Binder substitutions at the strand face of ribosomal protein uS8

An arginine sits among the exposed hydrophobic side chains on one face of the target, the small ribosomal subunit protein uS8 from the PVC group, placing a positive charge in an otherwise greasy patch. A 94-residue helical minibinder was modelled against this face.

Target sequence: MSLSDPIADLLTRIRNAKSARHRFVVFRPSKVKLAVIKVLQENGFVGECLVNEEKREARLFLKYANGREPVLKGLKRMSSPSARQYVGYLEIPIVYGGMGVAIVSTSKGIRDGKAARRDRLGGELLCVVW

Starting binder sequence: NSKAREIARGALEKAKAKLARKGSLTVMDILFIFFDGADEIMHLYDLDDPVQKAEFDAAVNGFADFYIAELKKLGVLSPEAERRIRNIVEDFTQ

Computed backbone of the complex, before any changes:
């Protein structure tokens, strides 16, 4: 896989595993990917994440309701290397009336949109999930 | 299920072998060995069958209890590792 957009790669891997109803997804970890995953975990979208630094391999559990429906309904890449998208804290989108989450790279790290807005931090709008 | 118990004992033997070789076990060593065993156990069952799903859930929980108890006897299980094993069980049995 090209390294031009590692976040897009992660989102695609999650989307594919979700569609196939797999228990977990395998991916190559990076600091940015793991920070995005931590936001997903804190918002209840995904489960445990195991990282093998020696093999450079990580495994992320997906969550399903009633054993069938993915908790994570969708993911959309917003900013990309070819078309960066920056927002002020008041411009951070509210995803589906707050039922979804925006993920923003701020000067203080990667945050969900609610936390970024509360702390008055804007930044690069990485993705939205629901 | 006798095959599930065999897998559980195999996971403990892998942990003991790694402990002997390295002198210690990291949290990730413990979690990956457990994960691999639970995944092998999962392949023994048809999870679309409610009876087999219940048997799988019992087998993975039994594996976790056994693995945690044995690692405590060896003095190599941290509270973080124990908590995360329980989280992995929830993720497999959802």
């Amino acid at each position: 896989m090209s390294l031009s957009d590692p976040i897009a790669d992660l989102l695609t891997r999650i989307r594919n595993a979700k569609s196939a109803r797999h228990r977990f997804v395998v991916f190559r970890p990076s600091k940015v990917k793991l920070a995005v995953i931590k936001v997903l975990q804190e918002n209840g979208f995904v489960g445990e994440c195991l990282v093998n630094e020696e093999k450079r391999e990580a495994r992320l559990f997906l969550k399903y309701a009633n054993g069938r429906e993915p908790v994570l309904k969708g993911l959309k890449r917003m900013s990309s290397p070819s078309a960066r998208q920056y927002v002020g804290y008041l411009e951070i989108p509210i995803v589906y009336g707050g039922m979804g989450v925006a993920i923003v790279s701020t000067s203080k790290g990667i945050r969900d949109g609610k936390a970024a807005r509360r702390d008055r931090l804007g930044g690069e709008l990485l993705c939205v999930v629901w | 299920n006798s095959k599930a118990r065999e897998i559980a004992r195999g996971a403990l033997e892998k942990a003991k072998a790694k402990l002997a070789r390295k002198g210690s076990l990291t949290v990730m060593d413990i979690l990956f060995i457990f994960f691999d065993g639970a995944d092998e156990i999962m392949h023994l069952y048809d999870l679309d069958d409610p009876v087999q799903k219940a048997e799988f859930d019992a087998a993975v929980n039994g594996f976790a209890d056994f693995y945690i108890a044995e690692l405590k006897k060896l003095g190599v299980l941290s509270p973080e590792a124990e908590r995360r094993i329980r989280n992995i069980v929830e993720d497999f049995t959802q």

The arginine is target R59, which shares the strands with F24, E48, L50 and F61. The binder approached them with helices 2 and 4 and its C-terminal tail. Each mutant carried binder substitutions made on the current lead, initially the starting design. All structures and outcomes here are computed predictions, and none has been checked by experiment.

Mutant 1. D39L replaced a helix 2 aspartate that lay against target F24. R84L replaced a helix 4 arginine that formed a salt bridge with target E48 and a hydrogen bond to the C49 backbone. Relative to the current lead, the pair was predicted to make a far poorer binder. No reliable bound arrangement emerged. Leucine can make neither of the arginine's polar interactions, a plausible cause, although D39L may have contributed.

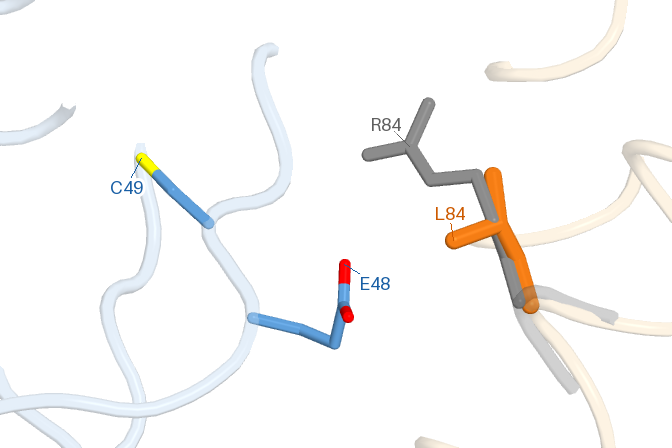
R84L beside target E48 and C49, with the old side chain in gray, the new one in orange and target residues in blue. Throughout, dashed lines are the polar contacts of just the one model drawn; the discussion ignores those that don't recur across predictions.

Mutant 2. F35Y added a hydroxyl to the helix 2 ring that rested on target F24, L50, R59 and F61. The variant probably bound the target much worse, according to the prediction. Tyrosine kept all four neighbours, so the contacts did not explain the loss. The longer side chain may have crowded the site.

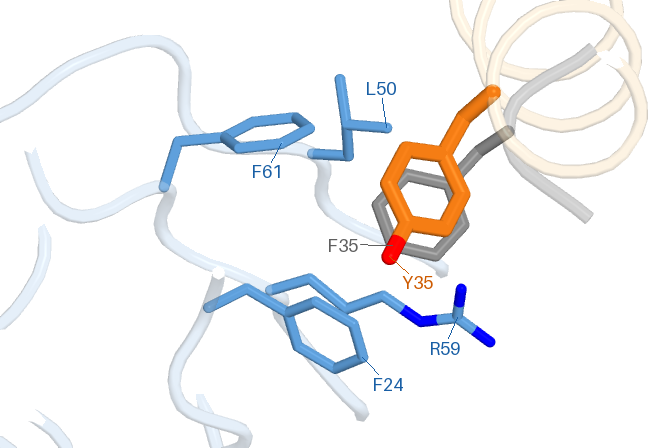
F35Y among target F24, L50, R59 and F61.

Mutant 3. D91N neutralized a helix 4 aspartate that hydrogen-bonded to the backbone of target E48 and leaned on F61. The variant was expected to bind about as well as the current lead, which was retained. Asparagine still met F61 but lacked the hydrogen bond. Binder F92 gained contact with target F24, while F35 lost its packing on target L50, and R84 and N87 lost theirs on target E48. The negative charge appeared dispensable.

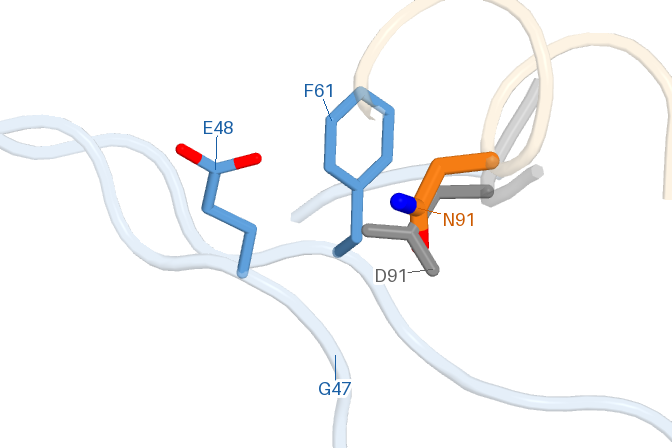
D91N near target G47, E48 and F61.

Mutant 4. D91L changed the same aspartate, and Q94V replaced the terminal glutamine, which hydrogen-bonded to the backbone of target L62 and Y64 and lay along K63. The predicted effect on binding was unfavorable. L91 sat against target E48 and F61 without a hydrogen bond, and V94 only grazed target R23. Both positions had lost polar anchors, so either could have been responsible.

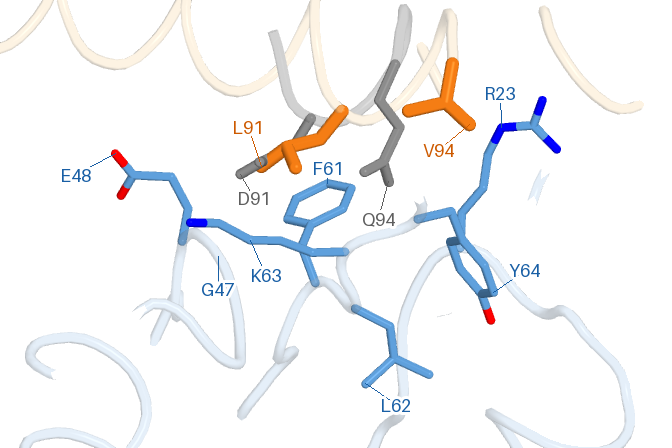
D91L and Q94V with target R23, E48, F61, L62, K63 and Y64.

Mutant 5. F32E put an acid in place of the helix 2 ring that covered target L50, V51, N52 and R59. Against the current lead, modelled binding was much weaker. The complex could not be placed with confidence. Although glutamate might have paired with target R59, burying its charge beside target L50 and the strand backbone perhaps cost too much.

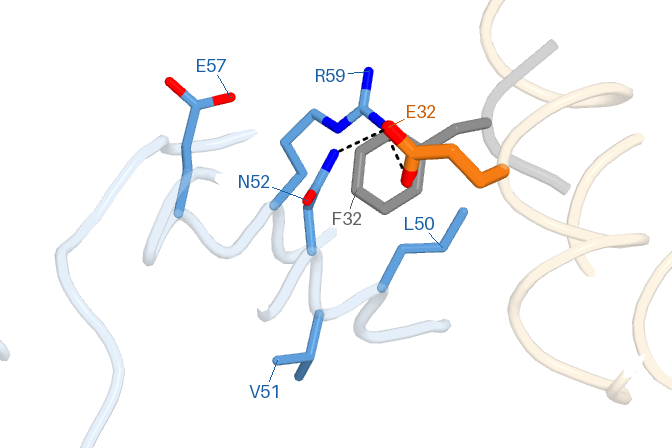
F32E beside target L50, V51, N52, E57 and R59.

Mutant 6. D91F, on its own, put an aromatic ring where the aspartate had met the target's E48 backbone and F61. Predicted affinity fell sharply. No dependable pose was found, which suggested that a large nonpolar group did not suit this position, despite the hydrophobic neighbour.

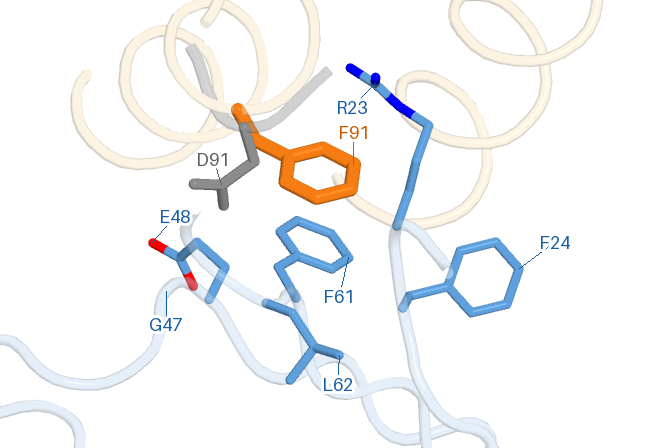
D91F with surrounding target residues, including G47, E48 and F61.

Mutant 7. D91Y and Q94R again changed the residues that had bonded to the target backbone, at E48 and at L62 and Y64 respectively. Together they made the design a far poorer binder in the prediction. Y91 lay on target G47 and F61 and still bonded to the E48 backbone, while R94 made a backbone hydrogen bond with target R23 instead of its former partners. Binder R84 and N87 lost packing on target E48, and N87 its hydrogen bond too. The ring may have displaced helix 4, though the two substitutions were not separated.

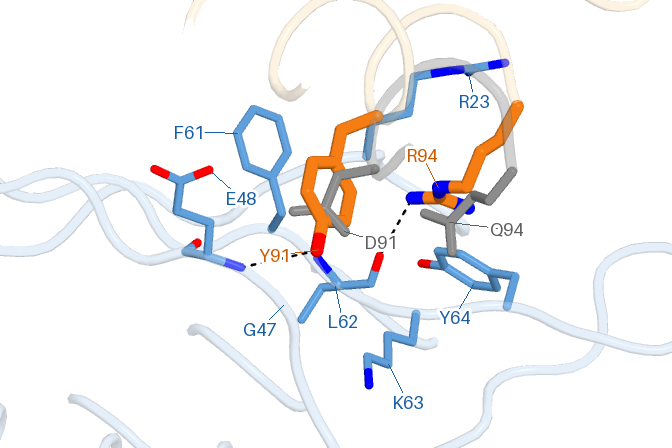
D91Y and Q94R with target R23, G47, E48, F61, L62 and Y64.

Mutant 8. M42Y enlarged a helix 2 residue that only brushed target R23, and Q94M removed the terminal amide that had bonded to target L62 and Y64. This variant was modelled as probably binding worse. Y42 settled against target R23 and M94 against K63 and Y64, but the tail's hydrogen bonds disappeared, as did a backbone bond between binder F92 and target R23. The added packing apparently did not repay those losses.

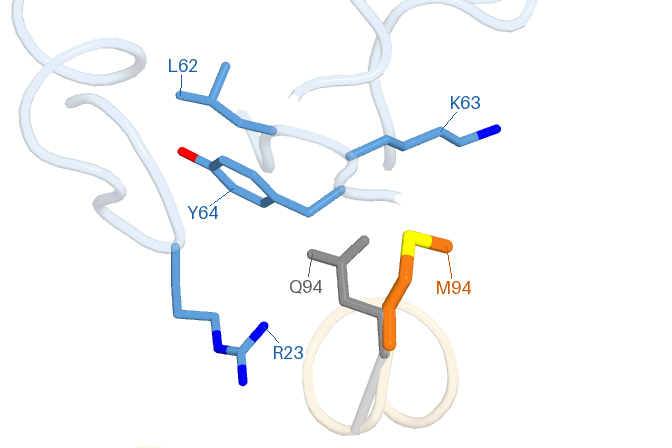
Q94M near target R23, L62, K63 and Y64.

Mutant 9. I88L reshaped a helix 4 residue seated on target E48, L50 and F61, and D91L replaced the aspartate at the target's E48 backbone. The variant was expected to bind less tightly than the current lead. L88 kept target L50 and F61, and L91 touched only F61. Both had left target E48, and binder R84 and N87 no longer packed on it. A looser hold on that glutamate was the likely weakness.

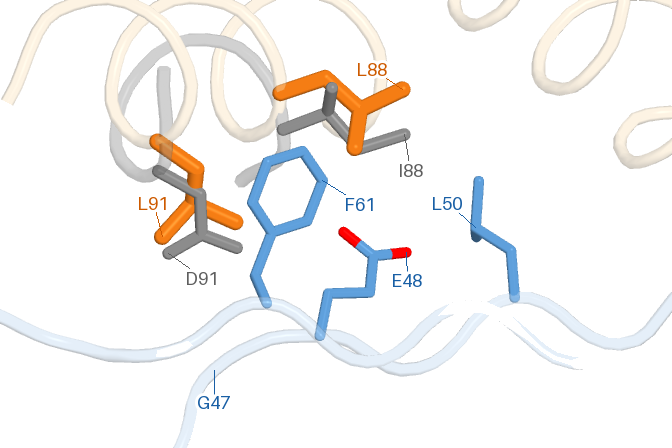
I88L and D91L beside target G47, E48, L50 and F61.

Mutant 10. F32N placed a small amide where the ring had covered target L50, V51, N52 and R59, and I88V shortened the residue on target E48, L50 and F61. The computed effect was favorable for binding, and this became the current lead. N32 hydrogen-bonded to the target's V51 backbone and to R59 while resting on N52. V88 retained target E48 and F61. A neutral amide can satisfy a strand's backbone without the burial cost of an acid, which may explain the contrast with F32E, but this pair could not apportion the gain.

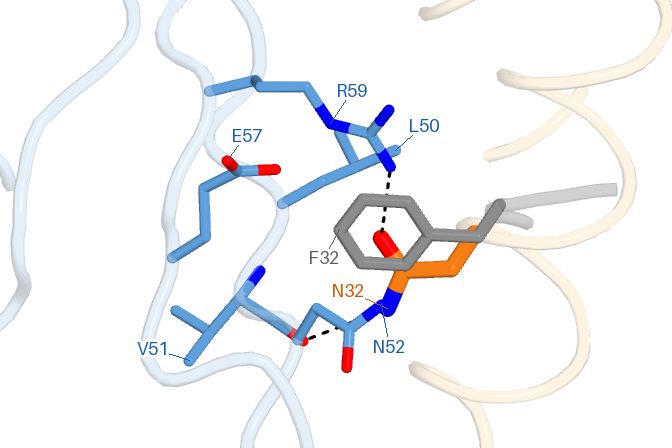
F32N beside target L50, V51, N52, E57 and R59.

Mutant 11. F63L shrank a residue in binder helix 3 that had no persistent contact with the target. Against the current lead, predicted binding was stronger, and the substitution was carried forward. Leucine made no lasting target contact either, so the interface offered no explanation. A change in the binder's own packing was one possibility.

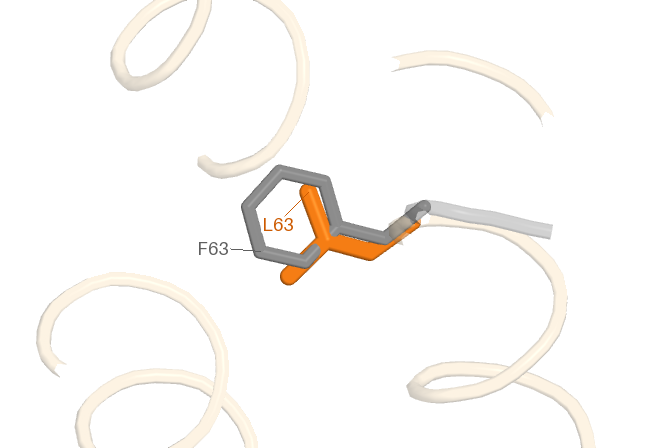
F63L in the binder, with no target residue near enough to be drawn.

Mutant 12. N32F restored the original ring in place of the asparagine that bonded to target V51 and R59 and touched N52. Modelled affinity fell relative to the current lead. Phenylalanine again covered target L50, V51, N52 and R59, and binder R84 regained its bond to the target's C49 backbone. This reversion isolated position 32 and suggested that the amide's hydrogen bonds were worth more than broad nonpolar cover.

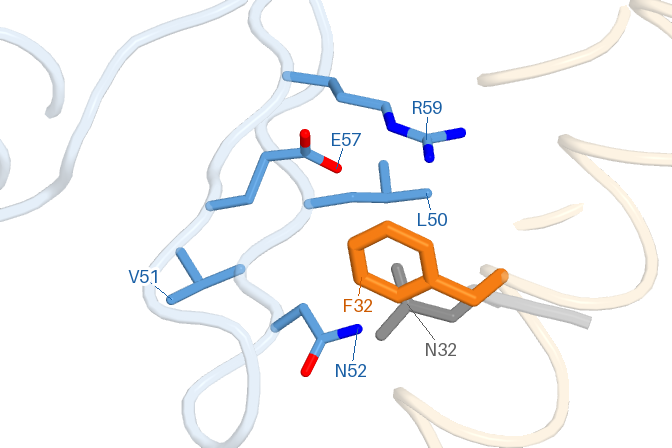
N32F beside target L50, V51, N52, E57 and R59.

Mutant 13. L31F enlarged the helix 2 leucine that rested on target L50. It was predicted to make the design a much poorer binder than the current lead. No credible complex was obtained. The rigid ring was presumably too bulky for a space that suited leucine.

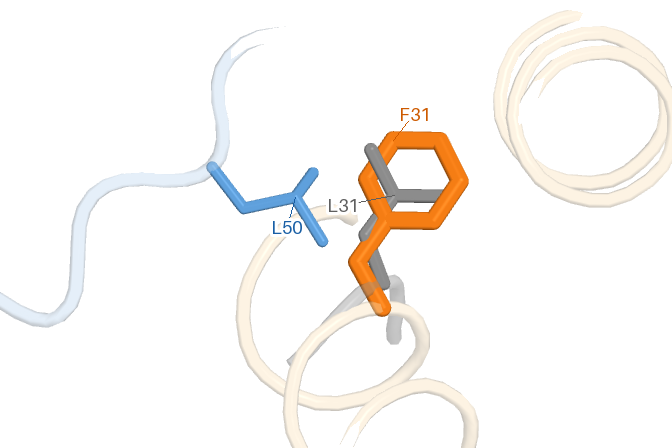
L31F next to target L50.

Mutant 14. F35L removed the ring from among target F24, L50, R59 and F61, and L47M changed a binder loop residue that skimmed target R23. In the model, the variant probably bound far worse. L35 lost target F24 but kept the other three, and M47 remained marginal. Binder D29 came near the like-charged target E54, while binder R84 gained the bond to target C49. Lost aromatic packing and charge repulsion may both have counted, though L47M could not be excluded.

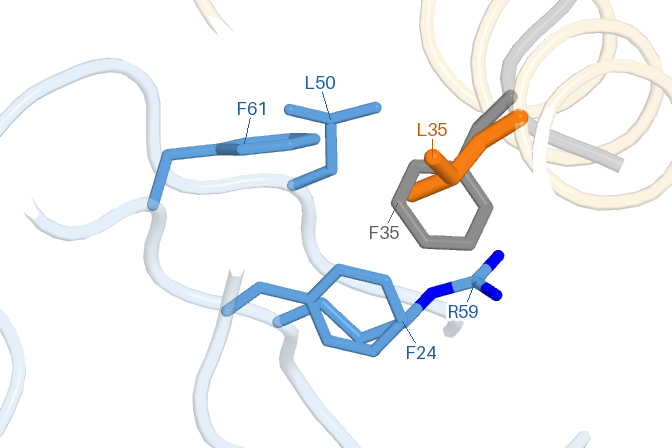
F35L among target F24, L50, R59 and F61.

Mutant 15. L47I changed the same loop residue at the fringe of target R23, and D91T replaced the aspartate that met the target's E48 backbone and F61. The variant was expected to bind less tightly. I47 stayed peripheral, while T91 lost the hydrogen bond and hardly reached target F61. Binder F92 gained packing on target R23. Threonine was perhaps too short to bridge the two strands, although it was not tested alone.

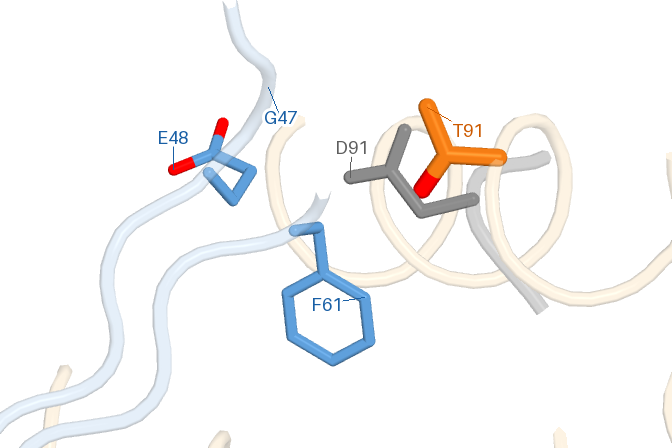
D91T near target G47, E48 and F61.

Mutant 16. F35I put a branched aliphatic residue in place of the ring on target F24, L50, R59 and F61. Its predicted effect on binding was unfavorable. Like leucine, isoleucine lost target F24, and binder D29 again approached target E54. Binder M42 and F92 gained contacts with target R23 and F24 respectively. Isoleucine seemed to give up part of the ring's packing while offering target R59 no polar partner.

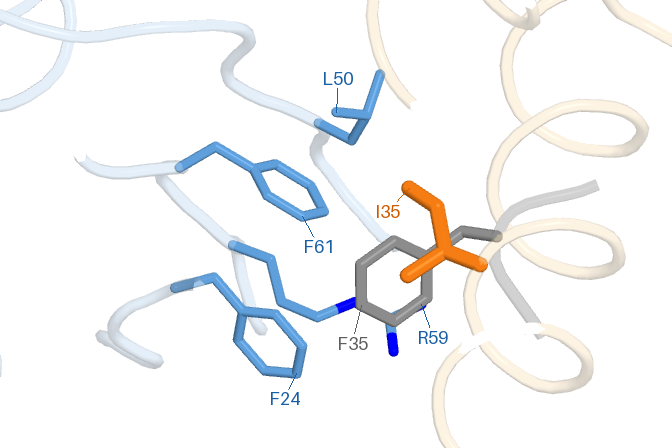
F35I among target F24, L50, R59 and F61.

Mutant 17. F35S replaced that same ring with a small hydroxyl side chain, and D91N neutralized the aspartate at target E48 and F61. Against the current lead, computed binding was stronger, and this became the new lead. S35 hydrogen-bonded to target R59, including through its backbone, while binder N32 gave up its bond to that arginine. N91 kept both of the aspartate's contacts. Binder M42, F92 and Q94 gained packing on target R23, F24 and K63 respectively. Serine may have engaged the arginine as the aliphatic residues could not, without tyrosine's bulk. D91N had been neutral earlier, which pointed toward serine, but that was in a different background and F35S was never tested alone.

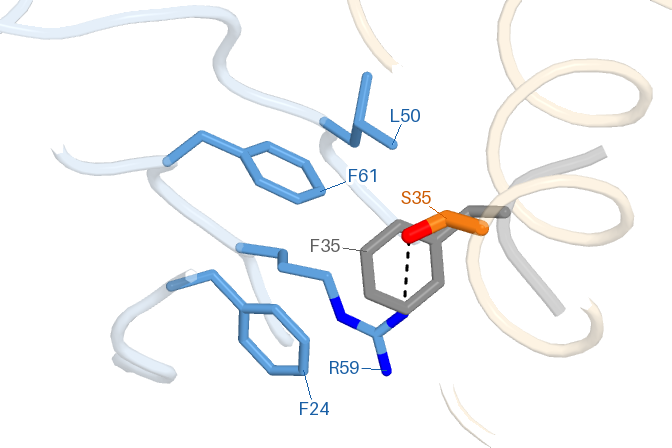
F35S among target F24, L50, R59 and F61.

Mutant 18. D39H exchanged the aspartate lying against target F24 for an imidazole ring. Predicted affinity stayed about level, and the current lead was kept. Histidine also rested on target F24. Binder M42 lost its contact with target R23, but binder K53 moved away from that like charge, so the two changes may have offset each other.

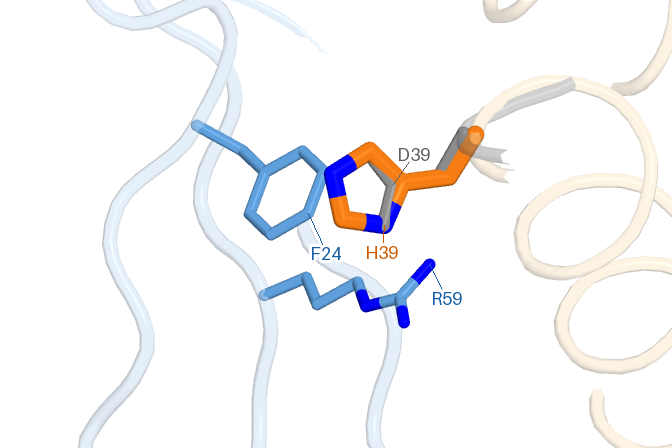
D39H near target F24 and R59.

The best design overall was mutant 17, carrying F32N, F35S, F63L, I88V and D91N. It had a confidently modelled interface and was predicted to bind far better than the starting design.

Final binder sequence: NSKAREIARGALEKAKAKLARKGSLTVMDILNIFSDGADEIMHLYDLDDPVQKAEFDAAVNGLADFYIAELKKLGVLSPEAERRIRNVVENFTQ

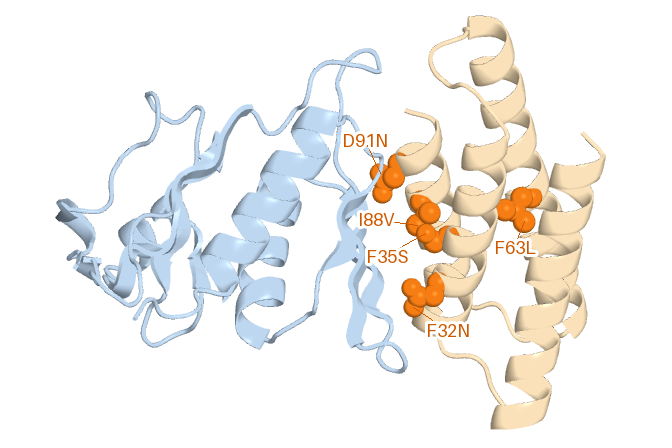
The final complex, with the target in pale blue, the binder in pale orange and side chains that differ from the start as orange spheres.

The predictions favored a binder that met this target's polar groups with compact polar side chains. On helix 2, that meant asparagine at 32 for the target's V51 backbone and, in combination with N91, serine at 35 for target R59, which also formed a salt bridge with binder D36. On helix 4, R84 and N87 held target E48, and aspartate or asparagine at 91 reached its backbone. Q94 tied the tail to target L62 and Y64, and every mutant that replaced it or R84 was predicted to bind worse, though always with a second substitution present.

Nonpolar contact came from binder M28, L31 and V88 on target L50, and from V88 and F92 on target F61, with F92 also covering F24. Position 39 accepted aspartate or histidine, and leucine was favored at 63, away from the interface. The predictions argued against an acid at 32, aromatic bulk at 31 or 91, and tyrosine or isoleucine at 35. Leucine at 35 and leucine or threonine at 91 also fared poorly, though only in pairs. Two like-charge approaches remained untested by direct substitution: binder D29 near target E54, which also paired with binder K18, and binder K53 near target R23.